# Reading an Interface Through Its Substitutions: a Minibinder on a Bacterial AAA Domain

Target, a NadR/Ttd14 AAA domain-containing protein from bacteria (possibly one domain of a longer chain): MIARVALFGFESTGKTTLASALAAHFNAPWSAEYVRGFFAARDGHVTAADLPMIARGQIANEEAAAARATDLVFCDTDLLTHRLWVDLLFPGRCPPWVRSMAPRRATRFALYLYCDIDMPWVDDGQRTFARPSERARLAERWQAALAALPVPSITLRGDFETRFARAVTAVEALRRGDLRF

Starting binder, a 66-residue minibinder: SEDEKLTVLFLLFYEVTKKGDIDKISEEDKKEIDRLFEKAYEGDPEAFEELRELLRRIYRAYKASQ

The predicted pose of the binder on its target:
């Protein structure tokens, strides 16, 4: 049985760096957020017509990484994250199957690692949507979505080393069967 | 199971788009992919087979053009 661990949280919270570092630490595969490559190929231009393809790309990345796994896989975001961004950027345009599929696919994860907005903003080469003053308000959408899931979650706060150490502890507990929520 | 069938489709889609060029897939094929995926999500067994064959055809055409 493959344990899937999701990196989840608002933009510019270090999800990608943490996903790759955890994968290296546990010698496990990880899936990159699909839209990063999609934006790069299109100079950041995305339309509502692209939304179903981006959703399929995200799912495909998750499945391809899981197929390479022996027991553990880290996923840089998930379909629920895609739905959250679609609702924010393209209100009313979320494809119905994405809306219904997102919570169902979320239950495939054994653990959500929530990357909080408390860390100092660091330029990672990504364009950002929110002004700094809006981050807390917009991140509430992520927190609400996570709270509605029947999947365990651990909130990561502080600098990278603190977040990494807490994430490692949580994943080790998951592998031992010790997580209780 | 339907989850196993959907996984097969997503892995094939990954191969087609990773080893091909998603921007070179015709608009007609993109629309057909969208339509067939929607039906496959609803459990339509004919849509599963049609989508699998469509993705294979797209991949073969890309390889032939290399």
């Amino acid at each position: 049985m493959i344990a899937r661990v999701a990196l989840f949280g608002f933009e510019s919270t270090g999800k990608t760096t943490l996903a790759s570092a955890l994968a290296a630490h546990f010698n496990a595969p990880w899936s990159a957020e699909y839209v990063r490559g999609f934006f790069a190929a299109r100079d950041g231009h995305v339309t509502a017509a692209d939304l179903p393809m981006i959703a399929r790309g995200q799912i495909a990345n998750e499945e391809a990484a899981a197929a390479r796994a022996t027991d553990l896989v880290f996923c840089d975001t998930d379909l629920l994250t895609h739905r959250l961004w679609v609702d924010l950027l393209f209100p009313g345009r979320c494809p119905p199957w994405v809306r219904s599929m997102a919570p169902r696919r979320a239950t495939r994860f054994a653990l959500y690692l929530y990357c909080d907005i408390d860390m100092p903003w660091v330029d990672d080469g990504q364009r950002t949507f929110a002004r700094p003053s809006e981050r807390a308000r917009l991140a509430e959408r992520w927190q609400a979505a996570l709270a509605a899931l029947p999947v365990p979650s651990i909130t990561l706060r502080g600098d990278f080393e603190t977040r990494f150490a807490r994430a490692v502890t949580a994943v080790e507990a998951l592998r031992r069967g010790d997580l209780r929520f | 199971s339907e989850d196993e069938k959907l996984t097969v489709l997503f892995l094939l889609f990954y191969e087609v788009t990773k080893k091909g060029d998603i921007d070179k897939i015709s608009e007609e094929d993109k629309k057909e992919i969208d339509r067939l995926f929607e039906k496959a999500y609803e459990g339509d067994p004919e849509a599963f087979e049609e989508l699998r064959e469509l993705l294979r055809r797209i991949y073969r055409a890309y390889k032939a053009s290399q």

The site on the target is mostly helical. It mixes greasy side chains (Met53, Ile59, Trp97, Met101), a run of small alanines (Ala60, Ala64, Ala66, Ala67) and charged residues: Arg42, Arg56 and Arg108 are positive, Glu63 is negative. The binder meets it with helix 1, helix 2 and the loop between them.

Structures and changes in binding alike are a computer model's predictions; nothing here has been observed in an experiment. Each trial alters the parent, the best design so far, which is at first the starting binder.

## Trial 1: positions 14, 23 and 37

Q: What happens when the binder takes Tyr14 to Arg (helix 1), Asp23 to Gly (loop) and Phe37 to Tyr (helix 2) together?

A: The triple variant is expected to be a much weaker binder, so the parent stays. In the parent, Tyr14 lies against the target's Ala60, Asn61 and Ala64, Asp23 forms a salt bridge with Arg42, and Phe37 rests on Arg56. The model cannot place the variant reliably, so its new contacts are unreadable. One likely factor is that glycine has no charge to offer Arg42, but the three effects cannot be separated.

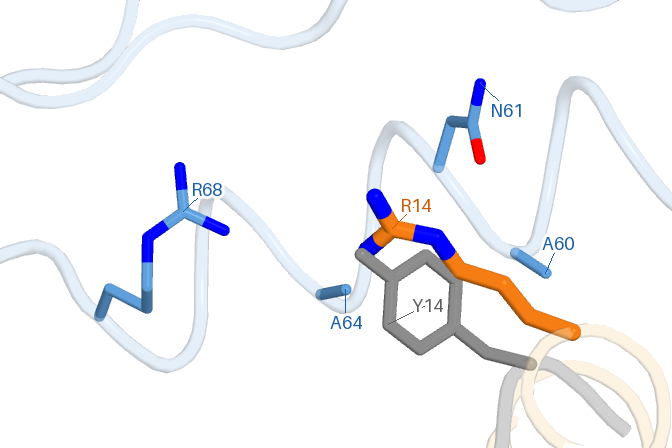
Tyr14 to Arg on the binder, old side chain gray and new one orange, with the target's Ala60, Asn61, Ala64 and Arg68 in blue. These views use one predicted model apiece and draw its polar contacts as dashes; a bond that most other predictions lack is treated as absent in the text.

## Trial 2: positions 10, 13 and 22

Q: What if Phe10 to Asp, Phe13 to Ser (both helix 1) and Ile22 to Tyr (loop) go in together?

A: This too is predicted to be a much weaker binder, and the parent is kept. Phe10 covers the target's Arg56 and Ile59, Phe13 touches Met53 and Arg56, and Ile22 sits on Met53. No dependable pose emerges for the variant. Probably the loss of two aromatic rings from a greasy surface matters, though Tyr22 may also contribute.

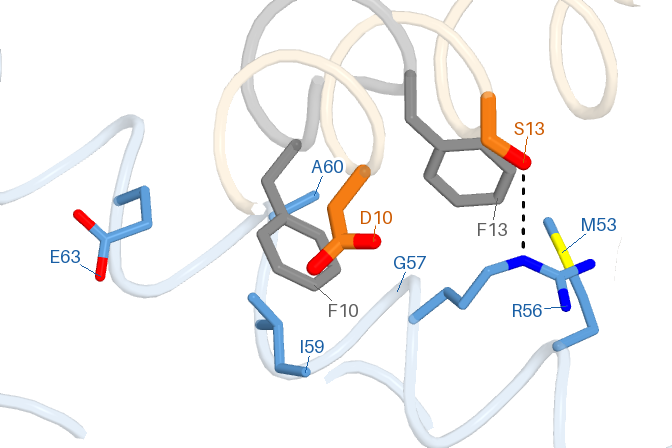
Phe10 to Asp and Phe13 to Ser on the binder, with the target's Met53, Arg56, Gly57, Ile59, Ala60 and Glu63.

## Trial 3: positions 10, 17 and 41

Q: How does the parent respond to Phe10 to Tyr, Thr17 to Leu (both helix 1) and Tyr41 to Glu (helix 2)?

A: It is expected to be a stronger binder with them, and the variant becomes the new parent. Tyr10 keeps Arg56 and Ile59, adds a hydrogen bond to Arg56, and reaches Ala60 and Glu63. Leu17 now touches Tyr34, where Thr17 had no steady contact. Glu41 gives up Trp97 but keeps Met101 and gains a salt bridge with Arg56. Elsewhere, Leu11 reaches Ala67, and Ile33 and Asp34 reach Met53, while Phe13 and Ile22 let go of it. The added polar and charged links to Arg56 plausibly help, but the trial does not show which substitution matters most.

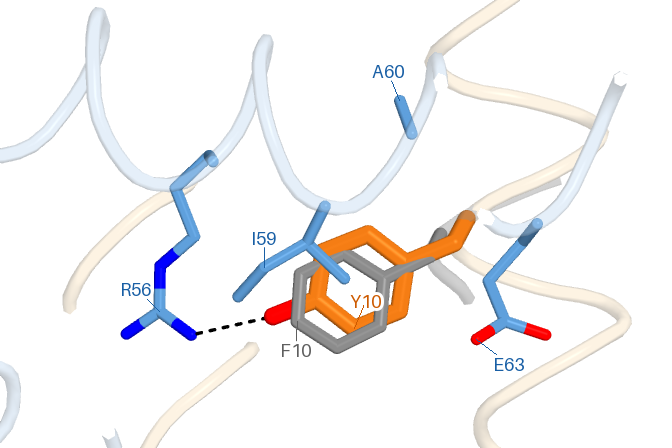
Phe10 to Tyr on the binder, with the target's Arg56, Ile59, Ala60 and Glu63.

## Trial 4: position 38

Q: Can Glu38, on helix 2, become Tyr?

A: Yes, at little predicted cost or gain: the variant is expected to be about as strong a binder, and the parent stays. Glu38 lies against the target's Trp97, and so does Tyr38. A flat aromatic ring suits a tryptophan neighbor, which may be why the swap is tolerated.

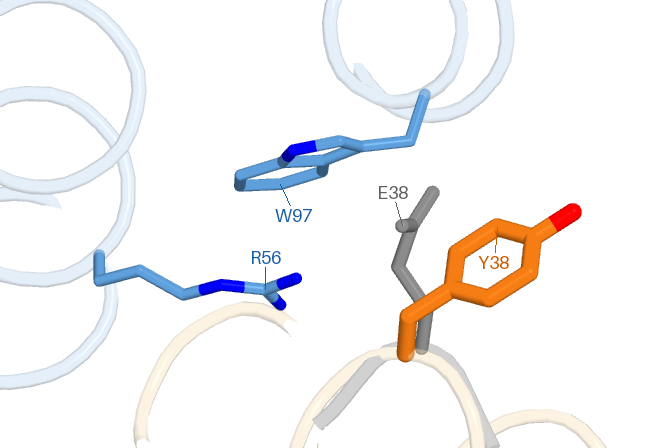
Glu38 to Tyr on the binder, with the target's Arg56 and Trp97.

## Trial 5: positions 11, 30 and 34

Q: What do Leu11 to Ile (helix 1), Lys30 to Tyr and Asp34 to Glu (both helix 2) do as a set?

A: They make what is predicted to be a much weaker binder, so the parent holds. The whole binder shifts. Ile11 keeps Glu63 but loses Ala64 and Ala67, and Tyr30 only grazes Met53, which Lys30 had covered. Glu34 keeps the salt bridge with Arg56 but loses Met53 and the hydrogen bond to Trp97. Tyr10 also loses its hydrogen bond to Arg56, while Asp3 and Leu6 pick up Met101 and Asp3 pairs with Arg104. Glutamate's extra length may upset a close fit at position 34, yet the other two changes could be equally to blame.

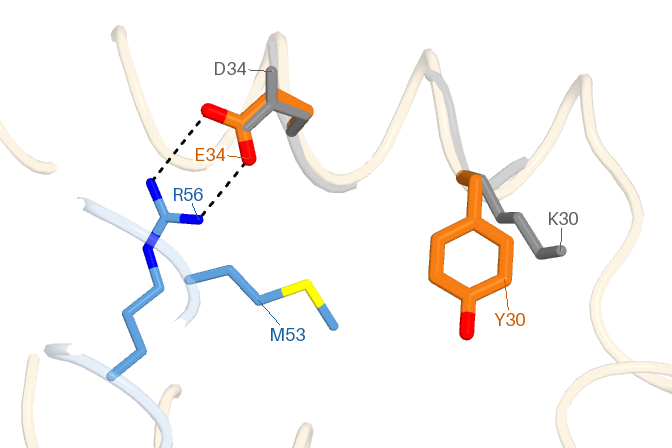
Asp34 to Glu and Lys30 to Tyr on the binder, the old binder laid onto the new pose, with the target's Met53 and Arg56.

## Trial 6: positions 3, 10 and 38

Q: What follows from Asp3 to Glu, Tyr10 to Glu (both helix 1) and Glu38 to Phe (helix 2)?

A: A much weaker binder is the expected result, and the parent is unchanged. Before the change, Asp3 just reaches Arg108, Tyr10 spans Arg56, Ile59, Ala60 and Glu63, and Glu38 lies on Trp97. The variant's pose is too uncertain to read. Glu10 would bring a negative charge near the target's own Glu63, a plausible source of trouble, but the trial does not isolate it.

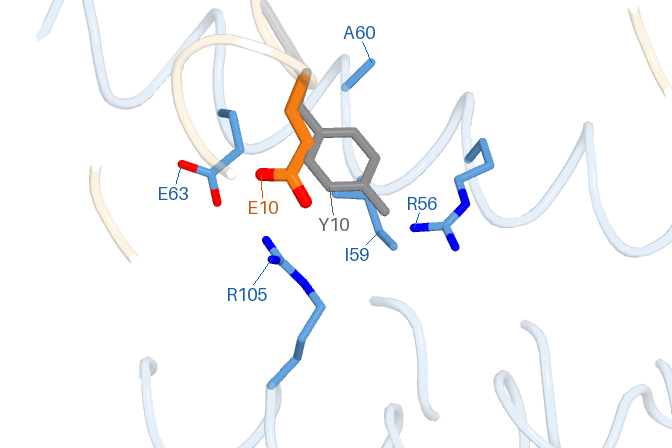
Tyr10 to Glu on the binder, with the target's Arg56, Ile59, Ala60, Glu63 and Arg105.

## Trial 7: positions 33, 37 and 38

Q: Helix 2 takes three substitutions: Ile33 to Leu, Phe37 to Gln and Glu38 to Asp. Does it cope?

A: Not according to the model, which expects a much weaker binder; the parent remains. Ile33 touches Met53, Phe37 covers Arg56 and Glu38 lies on Trp97. No trustworthy pose replaces these contacts. Glutamine lacks the ring that Phe37 lays on Arg56, which may count most, since the other two swaps are milder.

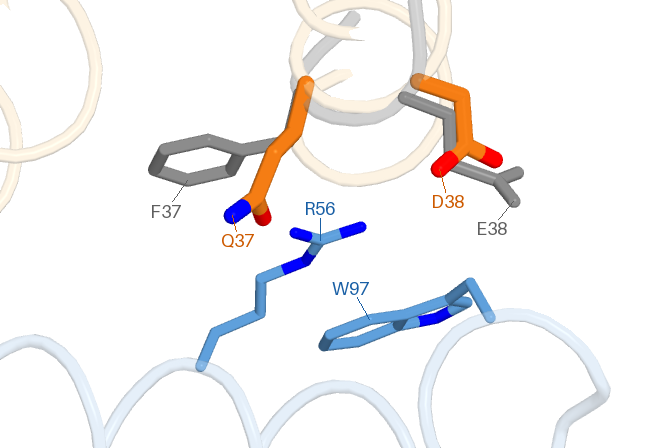
Phe37 to Gln and Glu38 to Asp on the binder, the variant laid onto the earlier design's pose, with the target's Arg56 and Trp97.

## Trial 8: positions 11, 14 and 34

Q: What if Leu11 to Arg, Tyr14 to Leu (both helix 1) and Asp34 to Leu (helix 2) are combined?

A: The combination is expected to be a far weaker binder, and the parent stands. Leu11 nestles against Glu63, Ala64 and Ala67, Tyr14 covers Ala60, Asn61 and Ala64, and Asp34 touches Met53 while bonding to Arg56 and Trp97. The variant has no reliable pose. Leu34 cannot pair with Arg56, a likely part of the loss, though the blame is shared among three changes.

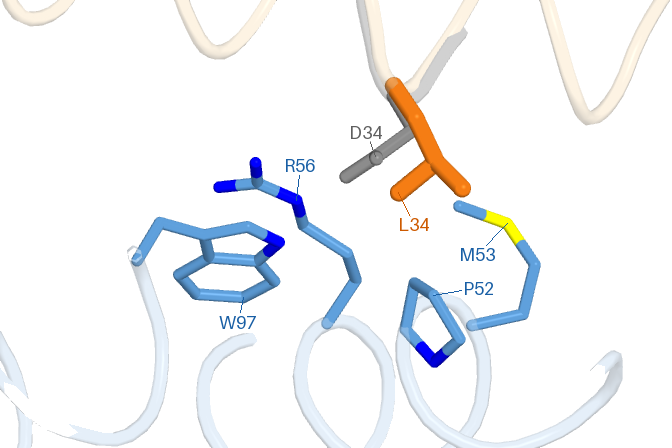
Asp34 to Leu on the binder, the variant laid onto the earlier design's pose, with the target's Pro52, Met53, Arg56 and Trp97.

## Trial 9: position 14

Q: Tyr14 on helix 1 becomes His, alone. Is one ring as good as another?

A: Apparently not: the variant is predicted to be a weaker binder, and the parent is kept. His14 still touches the same target residues as Tyr14, namely Ala60, Asn61 and Ala64, so the contact list does not explain the drop. Histidine's smaller, more polar ring may simply cover the alanines less well.

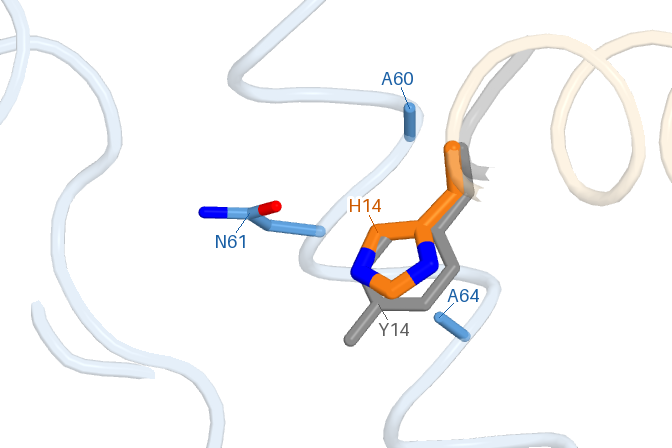
Tyr14 to His on the binder, with the target's Ala60, Asn61 and Ala64.

## Trial 10: positions 13, 30 and 41

Q: What becomes of the parent with Phe13 to Ala (helix 1), Lys30 to Leu and Glu41 to Val (both helix 2)?

A: It is expected to turn into a much weaker binder, so nothing is carried forward. Phe13 rests on Arg56, Lys30 on Met53, and Glu41 pairs with Arg56 while touching Met101. The variant's pose cannot be trusted. Alanine is too small to replace the phenylalanine ring, and valine has no charge for Arg56; either could contribute.

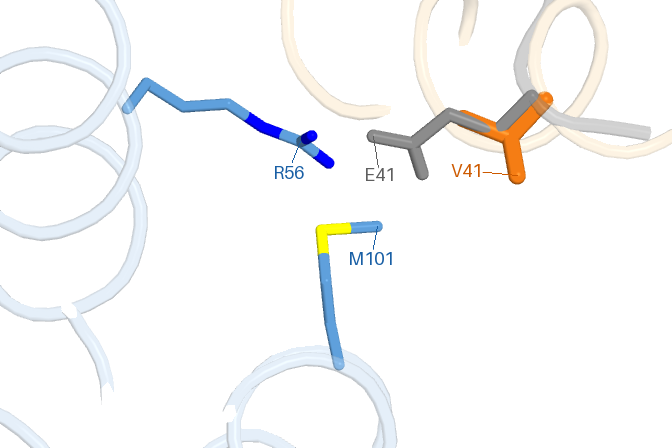
Glu41 to Val on the binder, the variant laid onto the earlier design's pose, with the target's Arg56 and Met101.

## Trial 11: position 7

Q: Thr7, on helix 1, has only a faint touch on the target's Glu63. What does Arg do there?

A: It gives what is predicted to be a stronger binder, and Arg7 joins the parent. The new side chain lightly touches Glu63, Ala66 and Ala67. Its positive charge near the negative Glu63 is a reasonable explanation, although the contacts are slight.

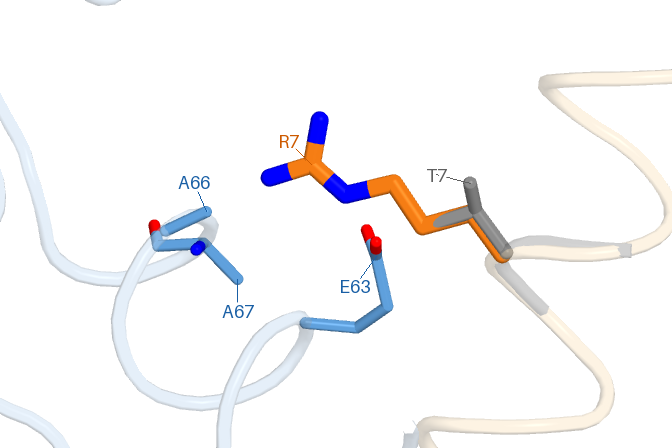
Thr7 to Arg on the binder, with the target's Glu63, Ala66 and Ala67.

## Trial 12: positions 8, 21 and 61

Q: Val8 to Glu (helix 1), Asp21 to Gly (loop) and Ala61 to Glu (helix 3) all fall where the binder has no steady contact with the target. Do they matter?

A: Together they are expected to make a stronger binder, and all three enter the parent. None of the new residues gains a steady target contact either, so the interface does not explain the gain, and the trial cannot say which substitution brings it.

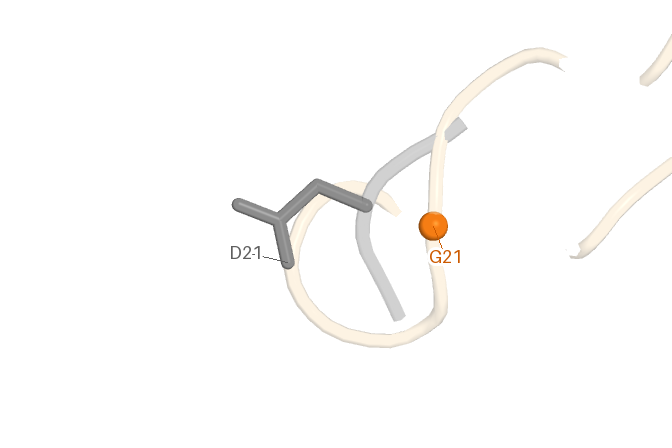
Asp21 to Gly on the binder, with no target residue close enough to be drawn.

## Trial 13: position 34

Q: Asp34 on helix 2 changes to Tyr, with nothing else altered. What is the effect?

A: A much weaker binder is predicted, and the parent stays. Tyr34 still touches the target's Met53, but the salt bridge with Arg56 and the hydrogen bond to Trp97 are gone. Tyr10 also loses its contacts with Arg56, while Phe13 gains Met53. The likely reason is that tyrosine brings no negative charge to Arg56.

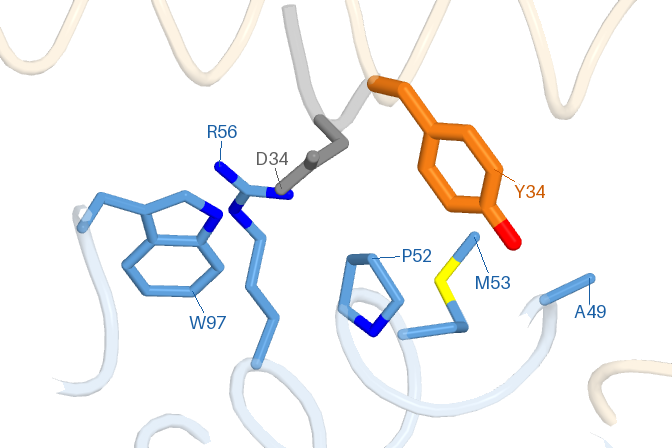
Asp34 to Tyr on the binder, with the target's Ala49, Pro52, Met53, Arg56 and Trp97.

## Trial 14: position 65

Q: Does Ser65 to Ala, near the end of helix 3, change anything?

A: Hardly: the variant is expected to be about as strong a binder, and the parent is retained. Neither residue has a steady target contact. The distant salt bridge between Asp3 and Arg108 drops out of the modelled pose, and the contacts do not explain why that costs so little.

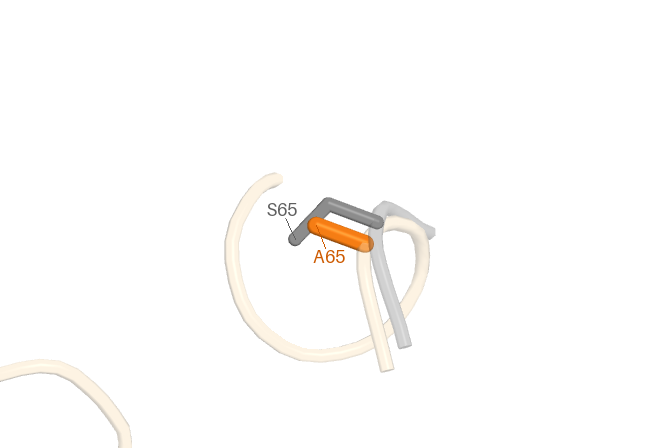
Ser65 to Ala on the binder, with no target residue close enough to be drawn.

## Trial 15: positions 3, 7 and 11

Q: What do Asp3 to Asn, Arg7 to Tyr and Leu11 to Met do together along helix 1?

A: They are predicted to leave a much weaker binder, so the parent is unchanged. Asn3 loses the salt bridge with Arg108. Tyr7 barely meets Glu63, with which Arg7 had formed a salt bridge despite sitting near the like-charged Arg4. Met11 keeps Ala64 and Ala67 but drops Glu63. Losing two charge pairs at once is a plausible cause, but the shares cannot be divided.

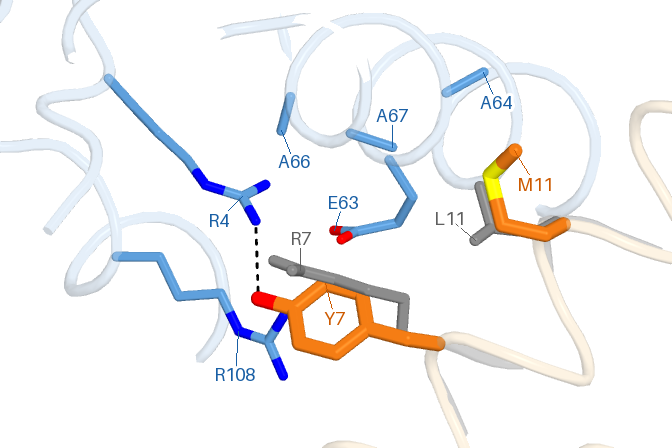
Leu11 to Met and Arg7 to Tyr on the binder, with the target's Arg4, Glu63, Ala64, Ala66, Ala67 and Arg108.

## The best design

The overall best is the parent from trial 12, carrying Tyr10, Leu17, Glu41, Arg7, Glu8, Gly21 and Glu61. It is expected to be a far stronger binder than the starting design.

Final binder: SEDEKLRELYLLFYEVLKKGGIDKISEEDKKEIDRLFEKAEEGDPEAFEELRELLRRIYREYKASQ

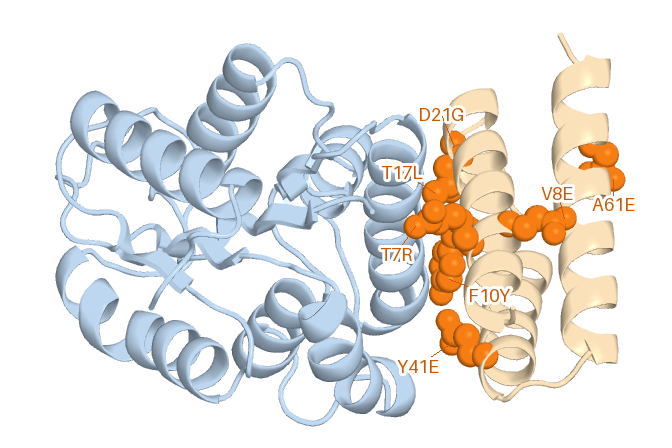
The whole final complex, target pale blue and binder pale orange, with the side chains that differ from the start as orange spheres.

## What this target wants from a binder

The predictions favor a binder that answers the target's Arg56 with negative charge and aromatic rings. Position 34 gives the clearest lesson: aspartate is preferred, and tyrosine alone costs a great deal. Glutamate and leucine also do badly there, but only in company with other changes. Glu41 and Tyr10 arrive together in a stronger design, so each is a sensible choice rather than a proven one. Phe13 and Phe37 are worth keeping as rings over Arg56, with the same caution.

Along the alanine stretch, the model favors tyrosine at position 14, where histidine alone is weaker, and leucine at 11, where every replacement tried comes with others. Arginine at 7, near Glu63, is supported by a single substitution. Near Met53, Lys30 and Ile33 are best left alone, as is Asp23 facing Arg42, though none of these is tested singly. Position 38, beside Trp97, accepts glutamate or tyrosine.

What to avoid, on these predictions, is removing the acid at 34, and probably placing an acid at 10 or trimming the rings at 13 and 37. Residues away from the interface deserve attention too: changes there can matter without any contact to show why.